Biochemist: The target is a head-tail adaptor protein from Clostridiaceae: MKGNEYYKKYIEKLINANPTDITIKRQVKTDDGYGGETVTTTSHSIKGHLYSKKTVRELLDISGQRTAFAAVAAEKLLCLPTEDIEEGDTFTVENRKYKVSLVKNYLDICQQIELTVIKT

The starting nanobody, numbered sequentially rather than by an antibody scheme, is: QVQLQESGGGLVQAGGSLRLSCAASGNISKFLYIGWYRQAPGKEREFVAGIILEFPFYADSVKGRFTISRDNAKNTVYLQMNSLKPEDTAVYYCAAQGEDDYYEYWGQGTQVTVSS

In silico complex, binder last:
Amino acid sequence: MKGNEYYKKYIEKLINANPTDITIKRQVKTDDGYGGETVTTTSHSIKGHLYSKKTVRELLDISGQRTAFAAVAAEKLLCLPTEDIEEGDTFTVENRKYKVSLVKNYLDICQQIELTVIKT
Amino acid sequence: QVQLQESGGGLVQAGGSLRLSCAASGNISKFLYIGWYRQAPGKEREFVAGIILEFPFYADSVKGRFTISRDNAKNTVYLQMNSLKPEDTAVYYCAAQGEDDYYEYWGQGTQVTVSS
Repeated sequence: MKGNEYYKKYIEKLINANPTDITIKRQVKTDDGYGGETVTTTSHSIKGHLYSKKTVRELLDISGQRTAFAAVAAEKLLCLPTEDIEEGDTFTVENRKYKVSLVKNYLDICQQIELTVIKT
Repeated sequence: QVQLQESGGGLVQAGGSLRLSCAASGNISKFLYIGWYRQAPGKEREFVAGIILEFPFYADSVKGRFTISRDNAKNTVYLQMNSLKPEDTAVYYCAAQGEDDYYEYWGQGTQVTVSS
């Protein structure tokens, strides 16, 4: 078995063990033919694994000397490469609205999505 | 180029513990995958444990006995091996794949020998 197919199967297993069904909302701008544009909102469904990653960051003073540590939580979505998701997309899960801030593609194995929580 | 250096192998009695380390060097800032494979004499190399992104995975034969962890600041992956059995005897290889690179990097291997 090729390494990529092996890792893809593990990612599928992880997503299917803790799935989140997501309705993506996307703004689409279309030329109206008169020098302006029309903005519409489309929606479609994807599946992924929504999770939080906690990291510890050093806080440095202006001289680069360590002064403190901070724990930072980041919201992320893991999905298969066939899922249609783009930067700027939004969705809501359990009363939290998210905006896709970065889509990282890992070969043909998976997509890791960085999210910003938006107040509603 | 990423280079991987394993350490921590050796001889241990059944029921004992060892901790393997895999230090990565070179220009890899993030791993898609880093983990451990092993090969016993006359057998094919087999998966042991790995981390894909931030998610650890284990072969069934080591679940509950082995723990994989990563220190991103040191660019190092650890395999804590507890309750070792003679069938765990093998050369243990570290392997990694970067997020932007189709190439898979391998270490030289470290011998783990578990005596009964």

Structural biologist: All structures and outcomes here are computed predictions, with no binding measurements behind them.

Biochemist: What does F to W at position 57, in the binder's CDR2, do?

Structural biologist: Computed binding is about unchanged. Phenylalanine rests against Y10 and L14 on a target helix, while the larger tryptophan keeps only Y10. Extra ring surface seems to add nothing, and F57 stays.

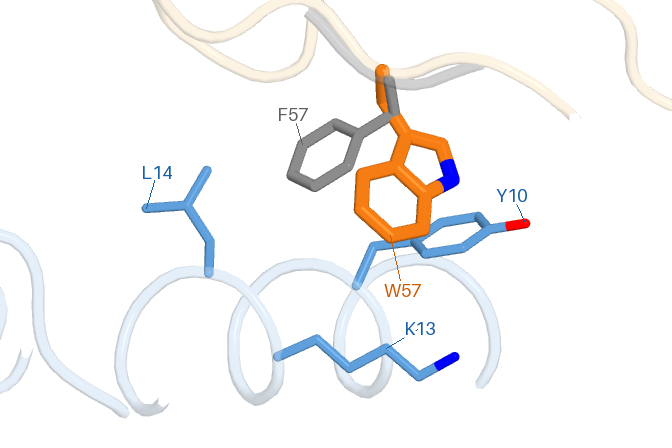
F to W at position 57, with the old side chain gray, the new one orange and target Y10, K13 and L14 blue. The close-ups each come from a single predicted structure, whose polar contacts are dashed; the text goes by what most predictions agree on, which may be fewer bonds.

Biochemist: And Q to M at position 97 with E to K at position 99, in CDR3?

Structural biologist: The pair is predicted to be helpful and joins the best design so far. Q97 only grazes the target, whereas the hydrophobic methionine settles against its Y7. Position 99 contacts target Y106 either way. Binder Y102 also gains hydrogen bonds to target D108 and contact with I109. Lysine may suit that acidic neighborhood, but neither mutation can be credited alone.

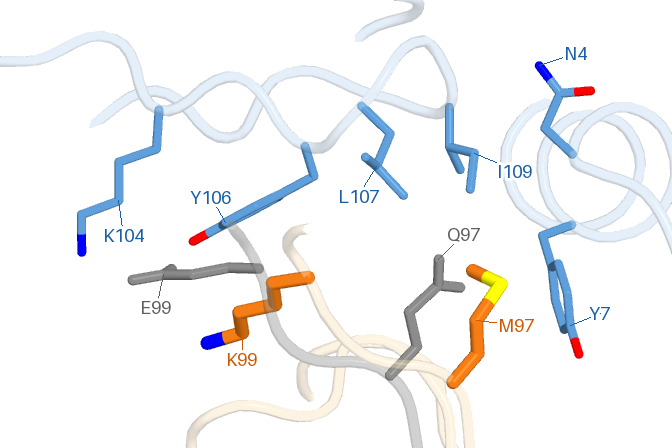
Q to M at position 97 and E to K at position 99, near target Y7, Y106 and L107.

Biochemist: What about Y to L at position 102, in the same loop?

Structural biologist: Computed binding goes down, so Y102 stays. Leucine still meets target L107 but loses N4, I109 and the hydrogen bonds to D108, probably for lack of tyrosine's reach and hydroxyl.

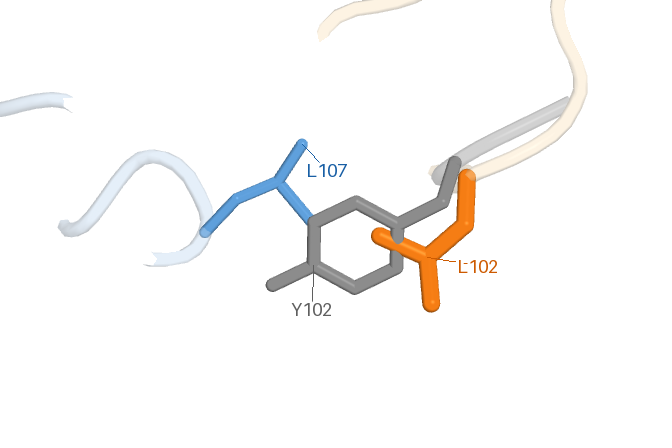
Y to L at position 102 beside target L107, with the old binder overlaid on the new pose.

Biochemist: How about E to L at position 54 with F to Q at position 55, in CDR2?

Structural biologist: That is predicted to be very harmful and is dropped. Binder E54 hydrogen-bonds to target Y51 and Q112 and forms a salt bridge with K76, while F55 nestles among target L14, H49, Y51 and L78. The variant has no reliable placement, plausibly because a charge pairing and an aromatic anchor vanish together.

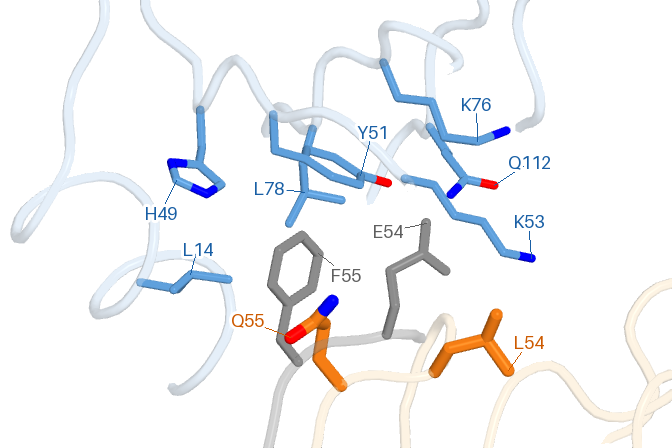
E to L at position 54 and F to Q at position 55, near target Y51, K76 and L78.

Biochemist: What if the only mutation is E to Y at position 54?

Structural biologist: Computed binding goes down sharply, and E54 stays. The neutral ring merely brushes target K53, replacing none of glutamate's polar bonds. The binder shifts, and its Y102 loses the hydrogen bonds to target D108.

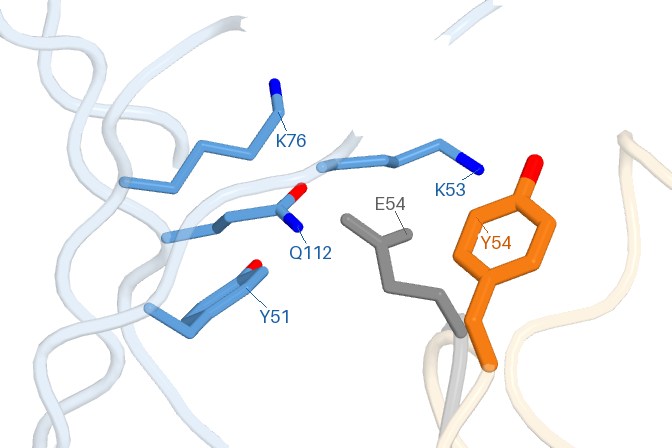
E to Y at position 54, with target Y51, K53, K76 and Q112.

Biochemist: And F to I at position 55?

Structural biologist: It is predicted to be harmful and is not kept. Isoleucine holds on to target L14, Y51 and L78 but loses H49. Contacts gained elsewhere don't compensate, suggesting that a broad ring fills this site better than a short, branched chain.

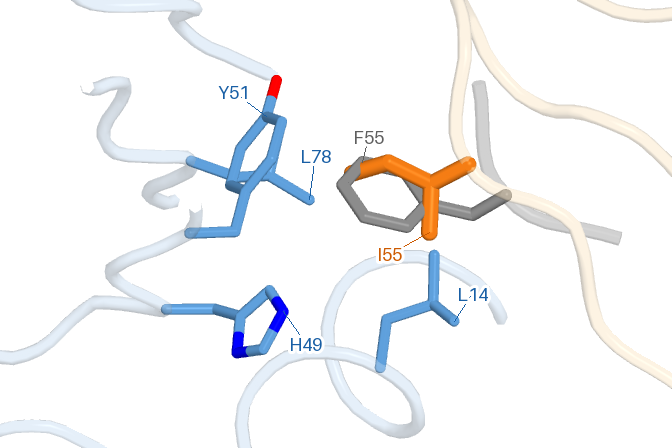
F to I at position 55, among target L14, H49, Y51 and L78.

Biochemist: What happens with K to Q at position 99?

Structural biologist: Computed binding goes down, so lysine remains. Both side chains lie against target Y106, but binder Y102 loses its hydrogen bond to the backbone of target D108. The positive charge may help indirectly, although K99 shows no salt bridge.

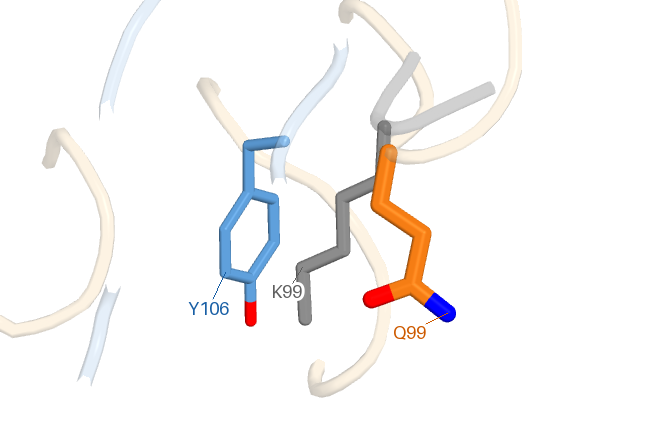
K to Q at position 99, beside target Y106.

Biochemist: How does F to L at position 31, in CDR1, fare?

Structural biologist: Computed binding goes up, making this the best design so far. Neither residue touches the target consistently, so direct contacts don't explain it. The binder repositions: its Y37 and F47 meet target Y6 and Y7 respectively, and its Y102 hydrogen-bonds to the backbone of target N105. Some contacts lapse, including binder M97 with target Y7.

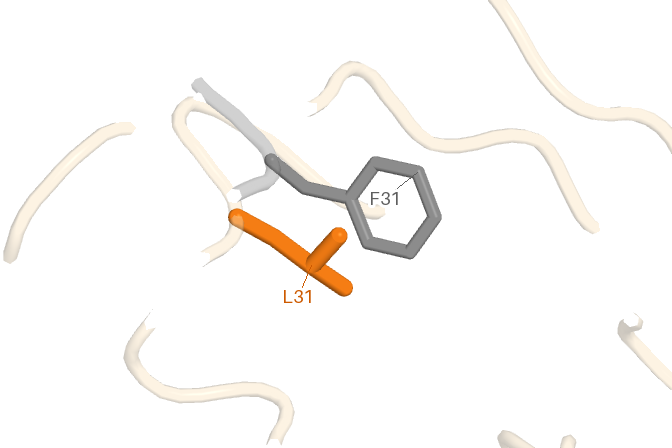
F to L at position 31, with no target residue near enough to draw.

Biochemist: And L to Y at position 53 with E to M at position 54?

Structural biologist: Together they are predicted to be very harmful, and neither is kept. Binder L53 sits against target Y106 and Q112, beside the polar network of E54, and the variant cannot be placed with confidence. Added bulk, lost charge or both could be responsible.

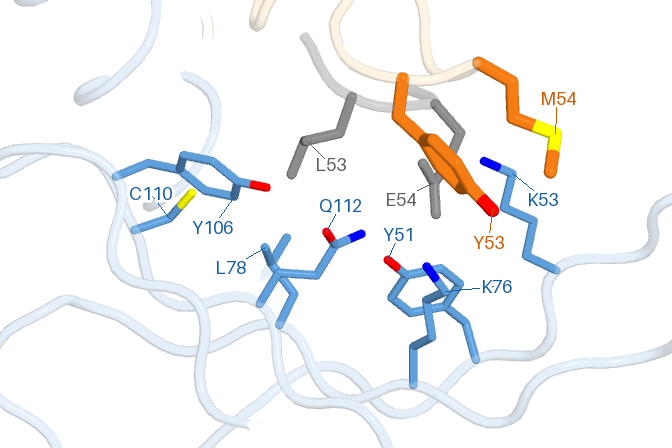
L to Y at position 53 and E to M at position 54, overlaid on the earlier pose near target K53, Y106 and Q112.

Biochemist: What about I to E at position 52, also in CDR2?

Structural biologist: Computed binding goes down steeply, so I52 stays. Isoleucine covers Y7 and I11 on the target helix, and with glutamate no dependable complex emerges. Burying a charge on that hydrophobic surface is probably costly.

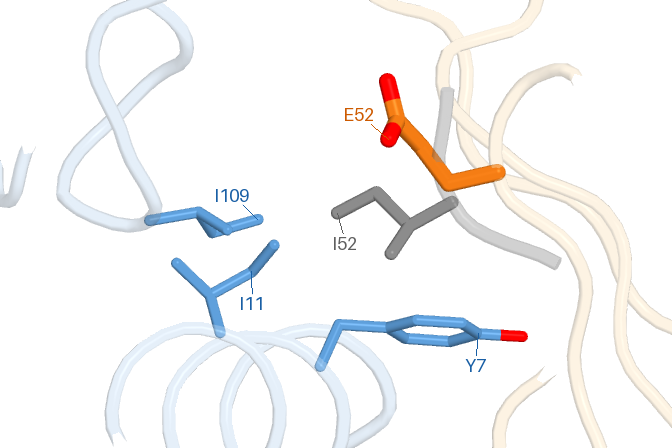
I to E at position 52, overlaid on the earlier pose near target Y7, I11 and I109.

Biochemist: What comes of Y to L at position 33 with I to E at position 34, in CDR1?

Structural biologist: This pair is predicted to be harmful and is set aside. Leucine retains target Y7 but gives up tyrosine's contacts with G3 and N4, including a hydrogen bond to the N4 backbone. Position 34, previously just grazing target Y7, now hydrogen-bonds to it through the backbone, which needs no glutamate side chain. The trial cannot separate the two effects.

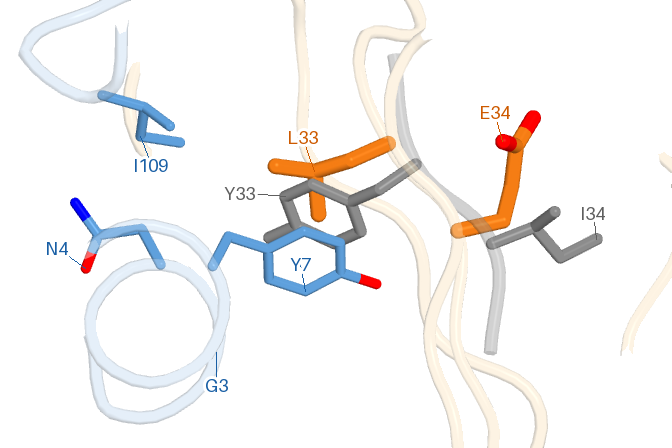
Y to L at position 33 and I to E at position 34, near target G3, N4 and Y7.

Biochemist: And I to Y at position 52?

Structural biologist: Computed binding goes far down, and isoleucine is retained. Its fit against target Y7 and I11 gives way to an uncertain binding position. Considering glutamate too, this spot appears to need a compact, nonpolar residue.

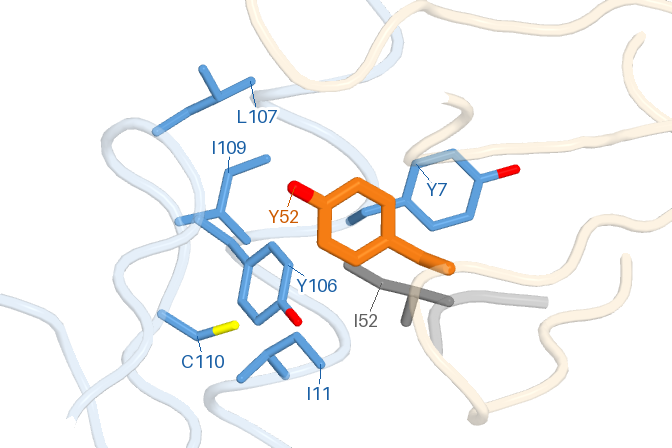
I to Y at position 52, with target Y7, I11 and I109.

Biochemist: What does F to S at position 55 do?

Structural biologist: It is predicted to be very harmful, so F55 stays. No convincing complex forms, presumably because small, polar serine cannot cover the patch around target L14, Y51 and L78.

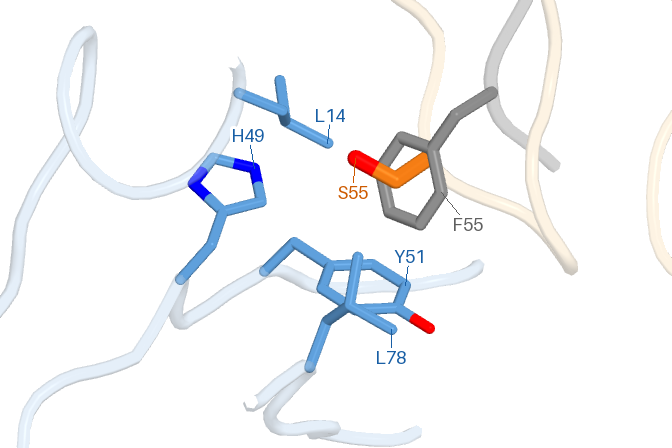
F to S at position 55, among target L14, H49, Y51 and L78.

Biochemist: How about Y to R at position 33?

Structural biologist: That is predicted to be harmless, but brings no gain and is not carried forward. Arginine preserves contact with target G3 and Y7, and hydrogen-bonds to N4 where tyrosine bonds to that residue's backbone. Either long hydrogen-bond donor seems to serve.

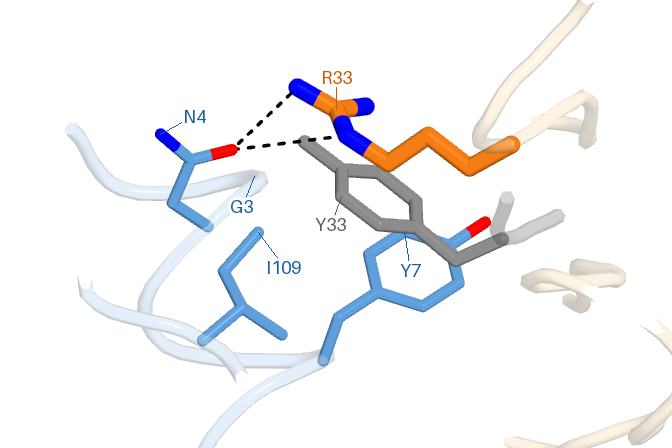
Y to R at position 33, near target G3, N4 and Y7.

Biochemist: And next door, L to Y at position 32?

Structural biologist: Computed binding goes down a long way, so leucine stays. Tyrosine keeps target Y106 and adds I109, but binder Y102 loses target N105 and Y106, and binder F47 loses target Y7. The bigger ring may win its contact at the expense of the wider interface.

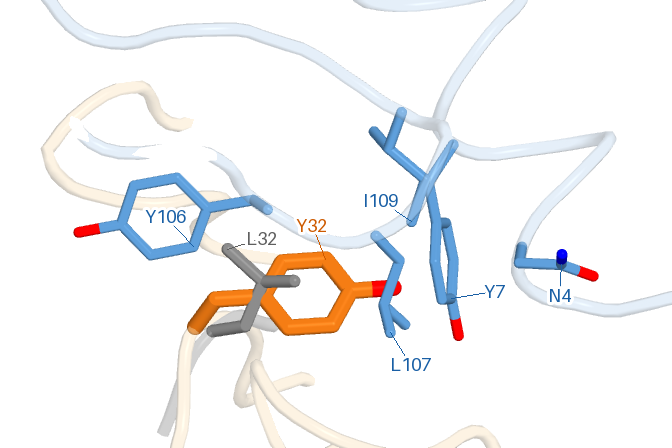
L to Y at position 32, near target Y106, L107 and I109.

Biochemist: What about F to P at position 55?

Structural biologist: Proline there is predicted to be very harmful and is dropped. The binder has no trustworthy placement. Proline probably cannot span phenylalanine's site between target L14 and Y51, and may also distort the loop.

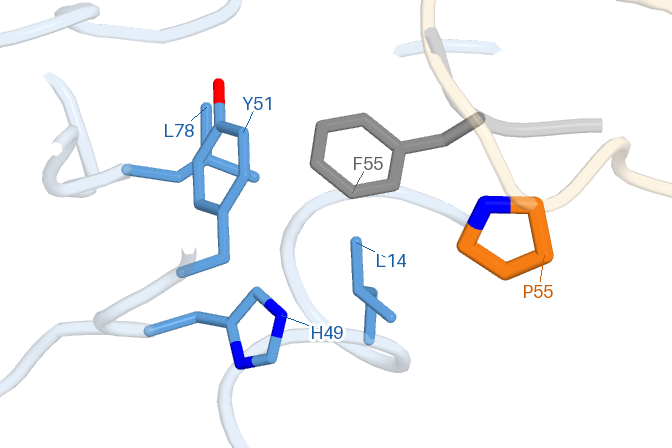
F to P at position 55, overlaid on the earlier pose among target L14, H49, Y51 and L78.

Biochemist: And F to P at position 57?

Structural biologist: Computed binding goes up, and P57 enters the best design so far. Like phenylalanine at this stage, it touches target Y7 and Y10. Binder I52 now reaches target Y10, while binder Y37 trades target Y6 for contact with G3 and a hydrogen bond to its backbone. The small, rigid residue may let the helix seat more snugly.

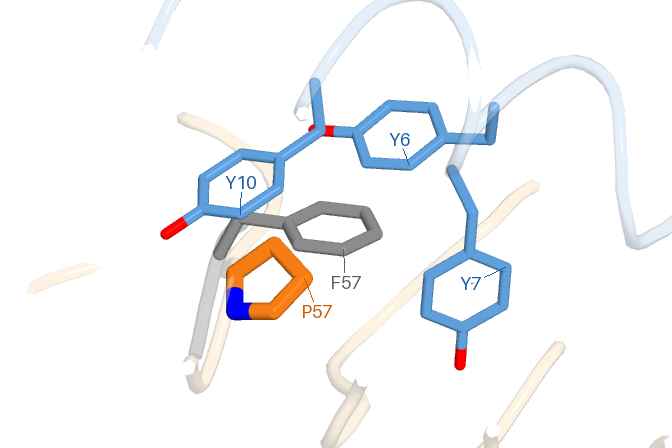
F to P at position 57, beside target Y6, Y7 and Y10.

Biochemist: On that background, what does E to Y at position 54 do?

Structural biologist: It is predicted to be harmful, so glutamate stays. The hydrogen bonds to target Y51 and Q112 and the salt bridges with K53 and K76 disappear, and tyrosine finds no lasting contact.

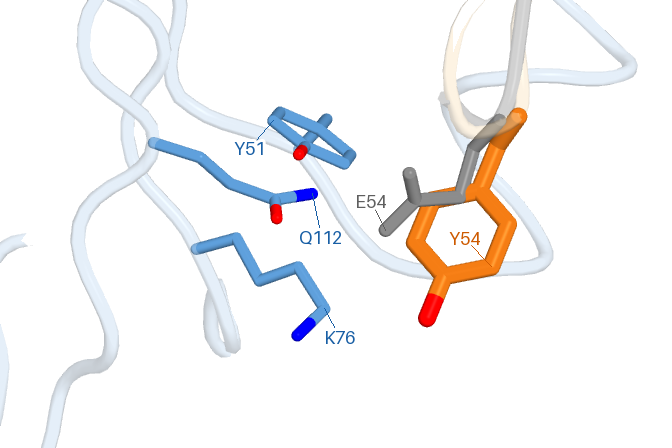
E to Y at position 54 near target Y51, K76 and Q112, with the old binder overlaid on the new pose.

Biochemist: Which design is best overall?

Structural biologist: It combines F to L at position 31, F to P at position 57, Q to M at position 97 and E to K at position 99. Computed binding is far above the start, and the interface is confidently predicted.

Its sequence is: QVQLQESGGGLVQAGGSLRLSCAASGNISKLLYIGWYRQAPGKEREFVAGIILEFPPYADSVKGRFTISRDNAKNTVYLQMNSLKPEDTAVYYCAAMGKDDYYEYWGQGTQVTVSS

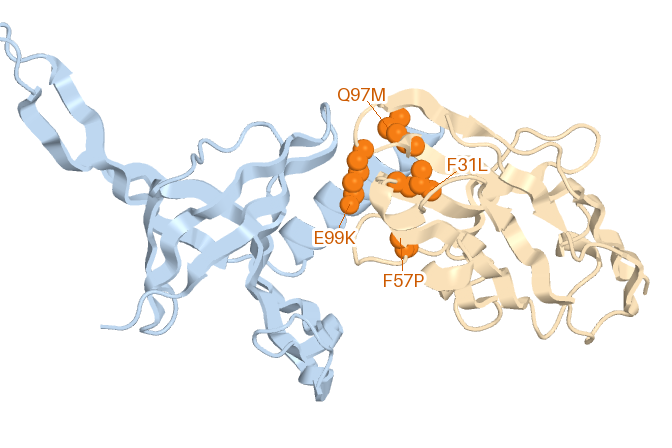
The whole final complex, with the target pale blue, the binder pale orange and side chains that differ from the start as orange spheres.

Biochemist: So what does this target want from a binder?

Structural biologist: The predictions favor an interface anchored by CDR2: compact, hydrophobic I52 against the target helix, acidic E54 facing target K53 and K76, and aromatic F55 where helix meets strands. Around these, they favor leucine over tyrosine at binder position 32, a long hydrogen-bond donor at 33, lysine over glutamine at 99 and tyrosine at 102. Binder L31 and P57 seem to help indirectly, while the contribution of M97 is never isolated.

They disfavor removing the charge at 54, replacing the ring at 55 and putting charge or bulk at 52. Context matters, since the same exchange of phenylalanine for proline is predicted to be helpful at 57 and very harmful at 55.